Target, a polymorphic toxin type 30 domain-containing protein from Acinetobacter nosocomialis: MPQDAKRRKLTLPAAGTTDDYGYEYKWSTDKGTTQTVRIHGPDDHAPNGANAKDGWIVRVMDGKKSMDVNGNYHPPGIFNSNSPSYDPVKINDVHIPIKKPTVFPEGN

Starting design, an 87-residue minibinder: NIENLTPKEAAKLHKFMAFIYRLLLEGARDRARAAGLTGVTDYELKKEAFAVFKNNMRKLFGDTPAVNELMRRIALEYGLNPAEVLQ

In silico complex, binder last:
Amino acid sequence: MPQDAKRRKLTLPAAGTTDDYGYEYKWSTDKGTTQTVRIHGPDDHAPNGANAKDGWIVRVMDGKKSMDVNGNYHPPGIFNSNSPSYDPVKINDVHIPIKKPTVFPEGN
Amino acid sequence: NIENLTPKEAAKLHKFMAFIYRLLLEGARDRARAAGLTGVTDYELKKEAFAVFKNNMRKLFGDTPAVNELMRRIALEYGLNPAEVLQ
Repeated sequence: MPQDAKRRKLTLPAAGTTDDYGYEYKWSTDKGTTQTVRIHGPDDHAPNGANAKDGWIVRVMDGKKSMDVNGNYHPPGIFNSNSPSYDPVKINDVHIPIKKPTVFPEGN
Repeated sequence: NIENLTPKEAAKLHKFMAFIYRLLLEGARDRARAAGLTGVTDYELKKEAFAVFKNNMRKLFGDTPAVNELMRRIALEYGLNPAEVLQ
């Protein structure tokens, strides 16, 4: 765990889940930016075929930028349908499929 | 970028990084099983998951000797060749 990482429990985004939805880990860099690892379960409101609907995912973020499986960062505007950066394919790509964790590490 | 770690800091970061790799690997195993991919070996799944892991950890924490050493240890723990997977 990064030295100053704080863990936060996530609220359920979708009706019908009975388990803990997930956790978010945040820490600050020496430059004052925030880095985030966010792990959560399926979201019933996600589009059919999306990674976030099909199972558990991890998001890896540096500031407001989200990382895909290749390590490429994408700007937050990919999420905004009113932005020229809006890109549903990239939105899906930054939700990296994982297995449901059985144990979540403690924060600091 | 993470340049230097005390032993306690290294142990904590190693544990977190290993947790992430395990989730990626197990997820890859589940998807292969669900897709009926009988021709893909577990060793290949380990390498594919490790590539995702490496790309993310180097960008997030830095491509530094300290971070690469932790990834080398995790590769060895899973039976991978560090020279092959940490290119």

All structures, and all verdicts on whether a swap strengthened or weakened binding, came from computation rather than measurement.

The first design, F19L/L24S/K59H, had a predicted affinity far below that of the starting design. In the binder's first helix, Phe19 had rested against target Ile39, Pro101, Phe104 and Pro105, and Leu24 against target Ile98. In its second helix, Lys59 had lain along target Met67 and Gly71. The variant could not be placed reliably on the target. Lost nonpolar surface was a plausible cause, though no single swap could be blamed.

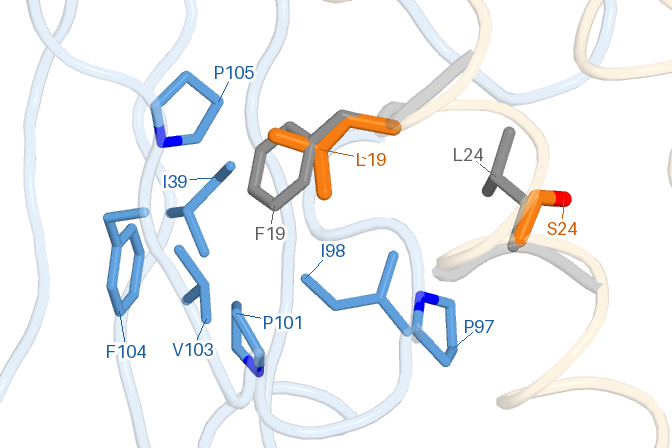
F19L and L24S laid onto the earlier pose near target Ile39, Ile98, Pro101 and Phe104, with old side chains in gray, new ones in orange and target residues in blue. Dashes in these pictures mark polar contacts in a single prediction; the text counts only contacts that most of the models share.

What K59T did was greatly reduce predicted binding, leaving no dependable model of the complex. Lysine carries its charge at the end of a long hydrocarbon stem, which can lie against groups such as target Met67 and Gly71. Threonine is short, branched and less comfortable in a helix, and probably could not supply the same contact.

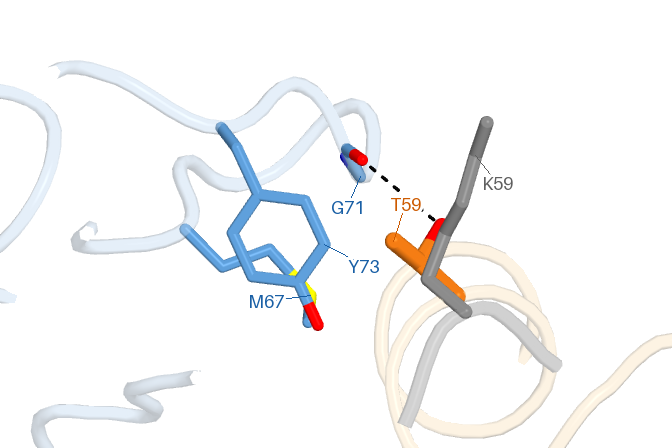
K59T beside target Met67, Gly71 and Tyr73.

Under L13E/F16R/R22H, interaction with the target was predicted to be strongly disfavoured, and the binding mode became uncertain. Binder Leu13 had touched target Pro2, and binder Phe16 had nestled among target Met1, Pro2, Tyr25 and Val37. Binder Arg22 had only grazed target Thr102. Bringing charged groups into a largely nonpolar patch seemed the likeliest problem, although the swaps were not separated.

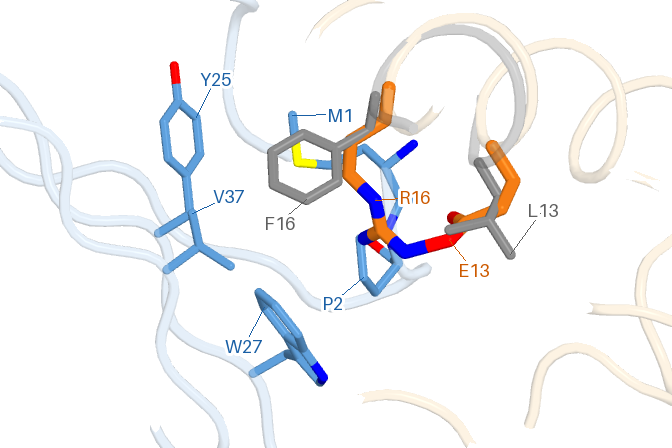
F16R and L13E superimposed on the earlier pose, with target Met1, Pro2, Tyr25 and Val37.

The L23I/L24D/F61M design was dropped, as it was predicted to bind much worse. Binder Leu23 had contacted target Ile98 and Pro101 while forming a backbone-to-backbone hydrogen bond with target Lys99. Binder Phe61 had sat against target Pro2 and Trp27. No trustworthy pose emerged. A carboxylate beside target Ile98, in place of binder Leu24, may have been costly, as may the loss of the ring next to target Trp27.

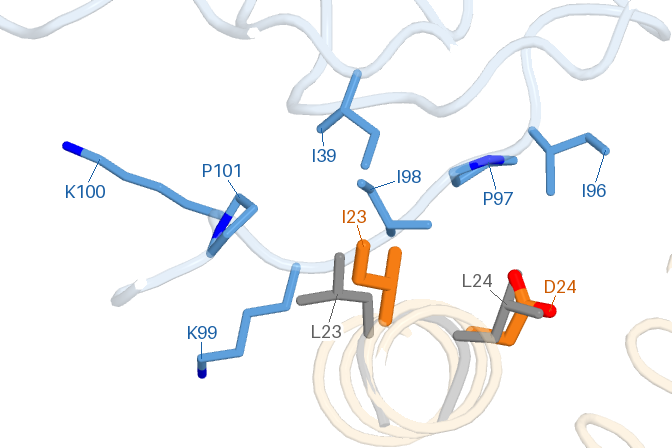
L23I and L24D laid onto the earlier pose beside target Ile98, Lys99 and Pro101.

For F16I, predicted affinity fell steeply relative to the running best, still the starting design, and the complex could not be modelled with confidence. This lone swap kept the binder position hydrophobic, so hydrophobicity was apparently not enough. The broad, flat ring of phenylalanine probably spanned target Met1, Pro2, Tyr25 and Val37 in a way that compact, branched isoleucine could not.

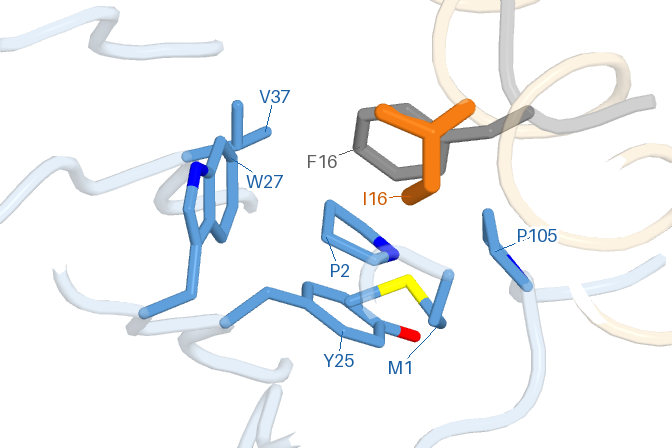
F16I among target Met1, Pro2, Tyr25 and Val37.

With L23H/E26R/F61I, computed affinity was greatly diminished, and the binder found no settled position. Binder Glu26 had lain against target Lys99, so arginine there may have brought like charges together. The design also put a polar ring where binder Leu23 had met target Ile98 and Pro101, and removed the aromatic partner of target Trp27. Any of these could have contributed.

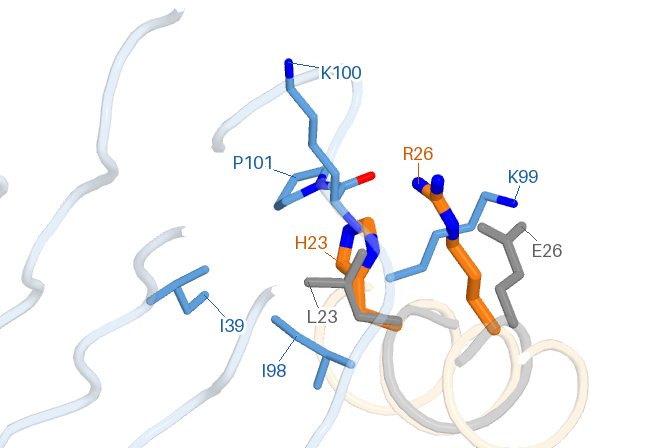
L23H and E26R overlaid on the earlier pose near target Ile98, Lys99 and Pro101.

The effect of I2Y/R33K/I74V was a large boost in predicted binding, and this design became the running best. Binder Ile2, in the N-terminal loop, had made no lasting contact, whereas Tyr2 hydrogen-bonded to target Trp27 and Gln35. Binder positions 33 and 74, in the first and third helices, had no stable target contact before or after. Elsewhere, the backbone of binder Lys59 gained a hydrogen bond to target Tyr73, and binder Phe19 lost touch with target Phe104. Tyrosine's reach and hydroxyl group offered the most direct explanation, but the gain belonged to the three swaps together, and all were carried forward.

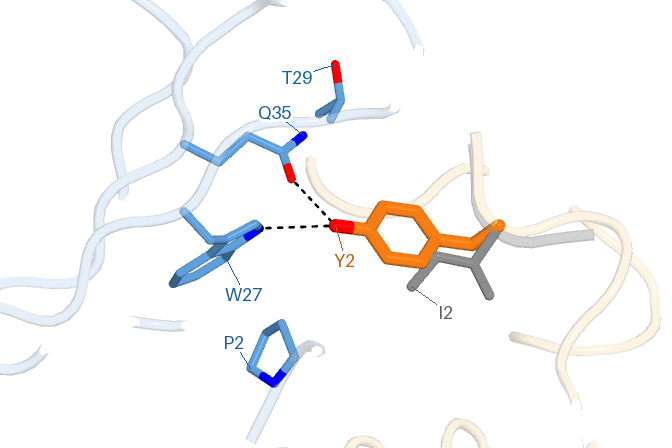
I2Y beside target Pro2, Trp27, Thr29 and Gln35.

Under L23F/D30V/L60H, the modelled interaction was far less favourable than in the new running best, with no reliable pose. Binder Asp30 had formed a salt bridge with target Lys99, which valine cannot do. Binder Leu60 had fitted against target Trp27, Gln35 and Val60, with its backbone hydrogen-bonded to that glutamine. Histidine may have suited this site poorly, and phenylalanine at binder position 23 may have crowded the target loop.

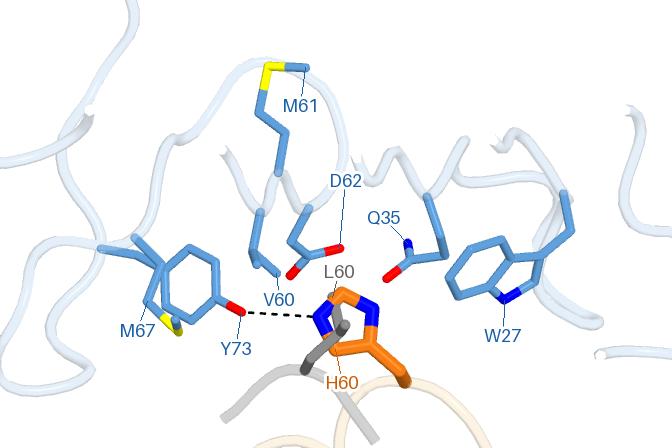
L60H with target Trp27, Gln35, Val60 and Met67.

The L24A/V52F/N55D design was predicted to bind far worse and was set aside. Binder Val52 had touched target Val69, while binder Asn55 had hydrogen-bonded to that valine's backbone and leaned on target Asn70. Aspartate lacks asparagine's side-chain hydrogen-bond donor, phenylalanine needs more room than valine, and alanine offers target Ile98 little surface. With no credible complex, these possibilities could not be told apart.

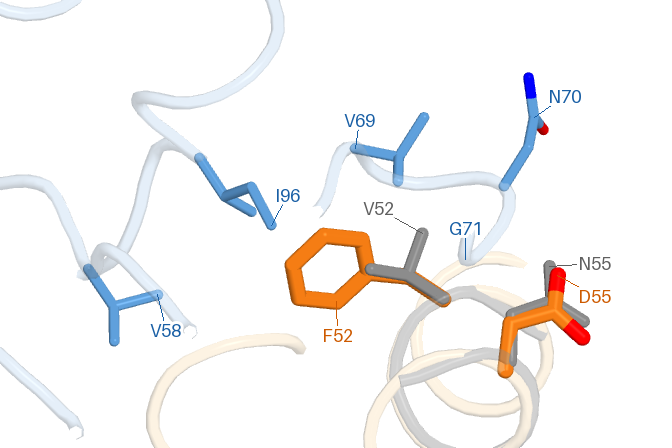
V52F and N55D laid onto the earlier pose near target Val69, Asn70 and Gly71.

For E9K/L23F/L60I, predicted affinity dropped sharply, and the binder's placement was again unclear. Binder Glu9 had only brushed target Gln3, so its charge reversal disturbed little direct contact. The other swaps kept nonpolar character but changed shape, adding bulk near target Ile98 and Pro101 and shifting a branch point near target Trp27 and Val60. Poor steric fit was a reasonable, untested explanation.

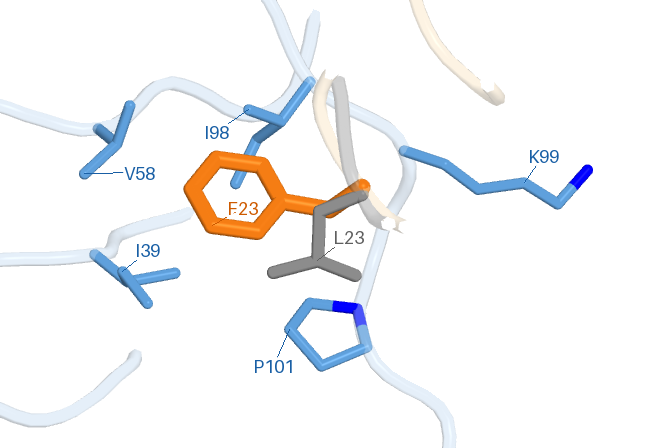
L23F superimposed on the earlier pose beside target Ile98, Lys99 and Pro101.

F19M/L23M/V52I left computed affinity greatly diminished versus the running best. Binder Phe19 had been covering target Ile39, Pro101 and Pro105, with binder Leu23 close by and binder Val52 against target Val69. All the replacements were hydrophobic, yet no convincing pose was obtained. Flexible methionine may have been a poor substitute for a rigid ring, though that swap was not isolated.

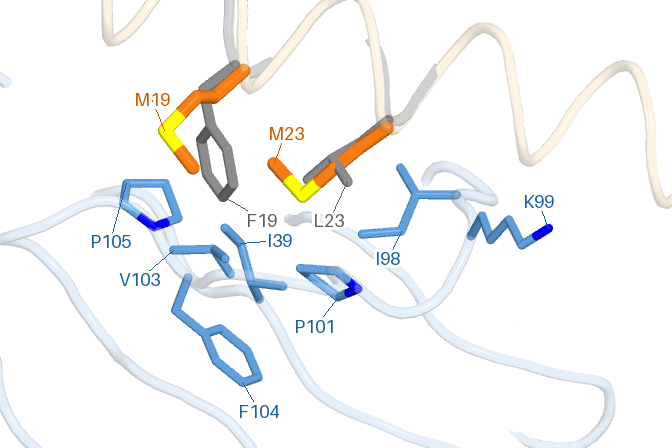
L23M and F19M near target Ile39, Ile98, Pro101 and Pro105.

What L60M did was cut predicted binding severely, to the point that no well-defined complex remained. Methionine is about as large as leucine, but longer, unbranched and more flexible. The site formed by target Trp27, Gln35 and Val60 therefore seemed to select for leucine's particular shape, consistent with the earlier designs that carried histidine or isoleucine there.

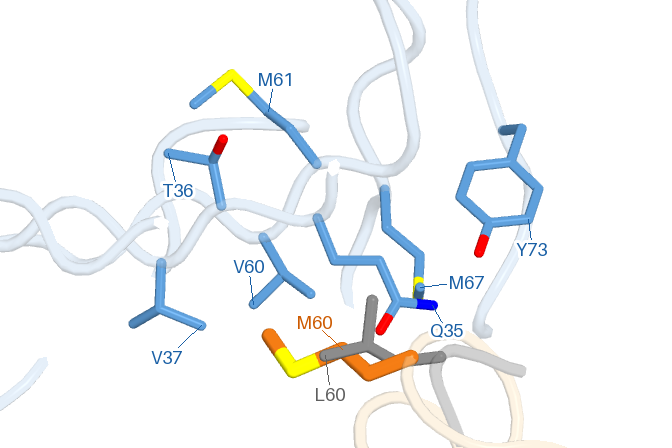
L60M overlaid on the earlier pose among target Gln35, Val37, Val60 and Met67.

Under L23G, interaction with the target was predicted to be favoured, and the swap was carried into a new running best. Binder Gly23 gave up leucine's contacts with target Ile98 and Pro101 but kept the backbone hydrogen bond to target Lys99. The backbone of binder Asn1 gained a hydrogen bond to target Asp30, and binder Leu13 formed a backbone hydrogen bond with target Met1 and touched target Pro2. The bond between binder Lys59 and target Tyr73 disappeared. Removing the side chain may have let the helix settle more comfortably against the target loop, outweighing glycine's usual cost to helix stability. That reading fitted the designs with isoleucine, histidine, phenylalanine or methionine here, although each had carried other swaps.

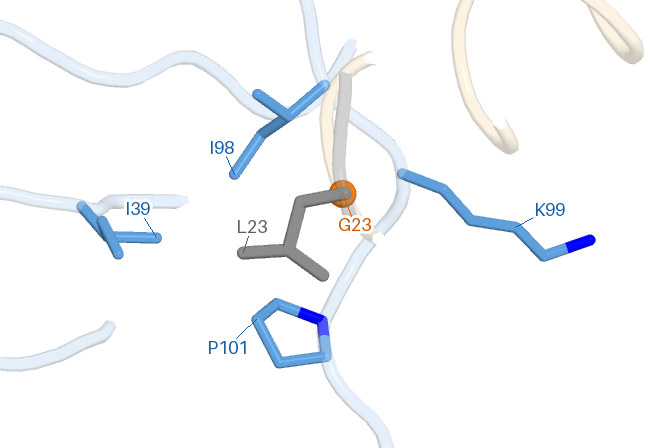
L23G beside target Ile39, Ile98, Lys99 and Pro101.

The K59Y design was dropped, with a predicted affinity far below that of the running best. Binder Tyr59 still touched target Met67, exchanged target Gly71 for Asp62 and Tyr73, and was accompanied by a new contact between binder Asn56 and target Val60. However, binder Tyr2 lost its hydrogen bond to target Trp27, and binder Leu13 lost its hold on target Met1 and Pro2. The ring may have shifted the binder at the expense of those contacts. Together with the threonine and histidine designs, this suggested a preference for lysine's slender, flexible chain or its charge.

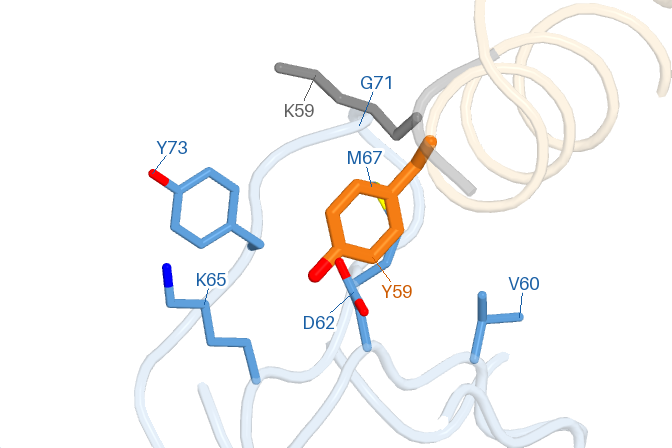
K59Y among target Asp62, Met67, Gly71 and Tyr73.

For I20F/L24Q/R31M, predicted affinity fell a long way, and no pose could be trusted. Binder Ile20 had only skimmed target Val37 and Ile39, but there may have been no room for a ring. Binder Arg31 had lain against target Pro97, next to the contact between binder Leu24 and target Ile98. Every design replacing Leu24 had now fared badly, which hinted that it mattered, though it was never changed alone.

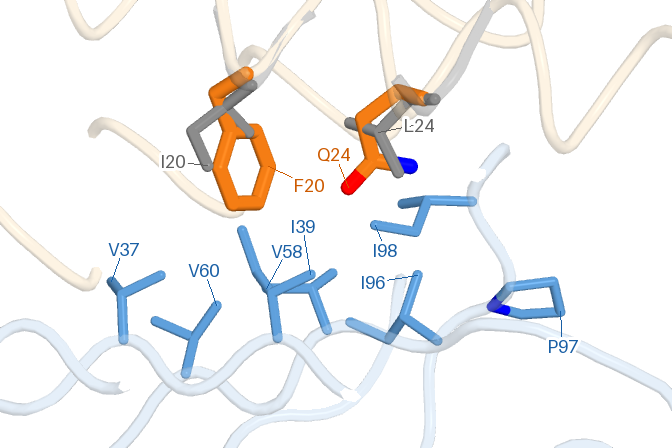
L24Q and I20F laid onto the earlier pose near target Val37, Ile39, Pro97 and Ile98.

With D30Y/N55R/F61L, computed affinity was far lower than in the running best, and the binding mode was unresolved. The swaps removed the charge that binder Asp30 had paired with target Lys99, put a long cation where binder Asn55 had bonded to the backbone of target Val69, and took away the ring facing target Pro2 and Trp27. Their separate costs were unknown.

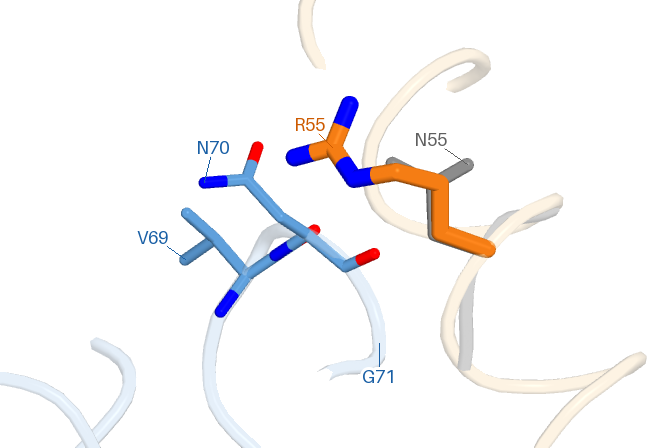
N55R superimposed on the earlier pose beside target Val69, Asn70 and Gly71.

The effect of K12S/F16I/V52K was a large reduction in predicted binding, with the binder adopting a different pose. Binder Lys12 had lain against target Met1 and shared a backbone hydrogen bond with it, whereas Ser12 bonded to the backbone of target Val69. Binder Ile16 left the patch around target Tyr25 for target Val58 and Val60, and binder position 52 traded target Val69 for a hydrogen bond to target Gln3. These contacts probably reflected loss of the original fit, in keeping with the result for F16I alone.

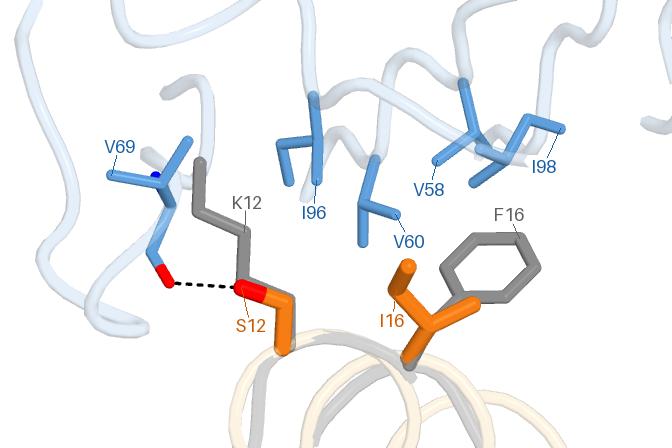
F16I and K12S with target Val58, Val60 and Val69, the old binder being laid onto the new pose.

Under V52D, the predicted interaction was heavily disfavoured, and no dependable complex was found. Binder Val52 had made a small nonpolar contact with target Val69, where a carboxylate would probably lose hydration without gaining a partner. Designs with phenylalanine, isoleucine or lysine here had also scored poorly, albeit alongside other swaps, so both size and polarity may have mattered.

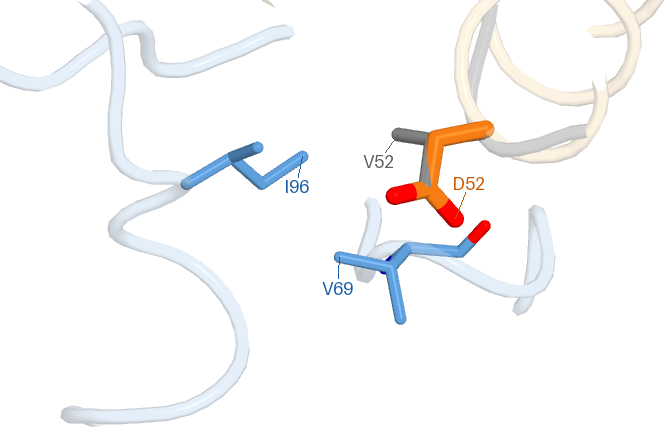
V52D overlaid on the earlier pose near target Val69 and Ile96.

The F61N design was predicted to bind much worse and was not kept. Binder Phe61 had pressed against target Pro2 and Trp27, but Asn61 made no persistent contact. Binder Tyr2 also lost its hydrogen bond to target Trp27, and binder Leu13 separated from target Met1 and Pro2. The ring thus seemed to support a whole cluster of interactions, in line with the poor results for combinations containing methionine, isoleucine or leucine here.

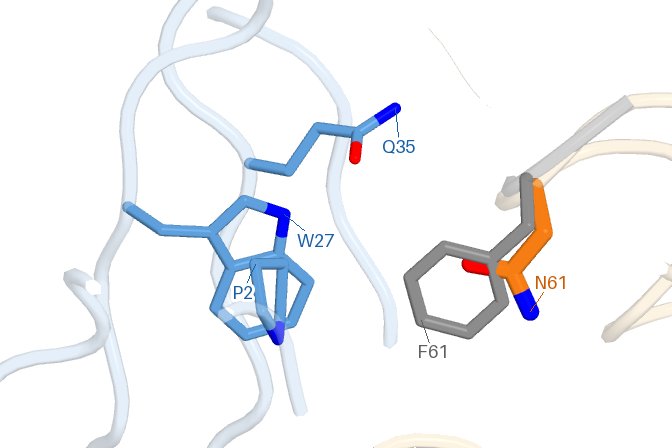
F61N beside target Pro2, Trp27 and Gln35.

The best design overall carried I2Y/L23G/R33K/I74V. It had a confidently modelled interface and was predicted to bind far better than the starting design.

Final sequence: NYENLTPKEAAKLHKFMAFIYRGLLEGARDRAKAAGLTGVTDYELKKEAFAVFKNNMRKLFGDTPAVNELMRRVALEYGLNPAEVLQ

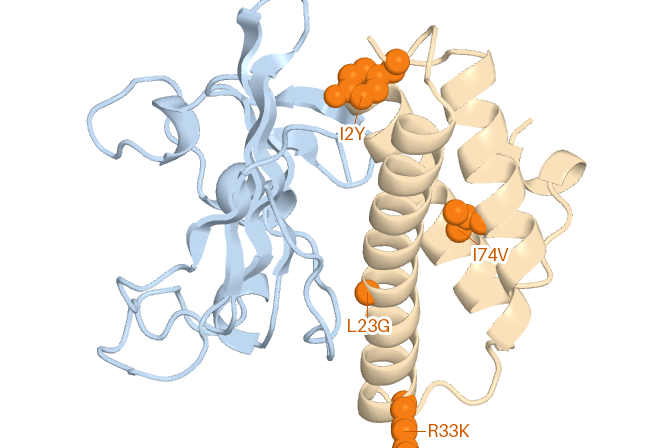
The whole final complex, with the target in pale blue, the binder in pale orange and side chains that differ from the start as orange spheres.

The predictions favoured a binder that matched this target's nonpolar patches closely in shape. Single swaps gave the firmest support: binder Phe16 against target Met1, Pro2, Tyr25 and Val37; binder Phe61 against target Pro2 and Trp27; binder Leu60 against target Trp27, Gln35 and Val60; binder Val52 against target Val69; and binder Lys59 along target Met67. At binder position 23 they preferred glycine, which kept the backbone bond to target Lys99 without a side chain.

With support only from combined swaps, they also favoured a tyrosine at binder position 2 to hydrogen-bond with target Trp27, an aromatic ring at 19 near target Ile39 and Pro101, a leucine at 24 against target Ile98, acidic residues at 26 and 30 near target Lys99, and an asparagine at 55 for the backbone of target Val69. They argued against charge in the nonpolar patches, a ring at binder position 59 and bulk at 23, and against seemingly conservative replacements at binder positions 16 and 60, where staying hydrophobic did not preserve predicted binding.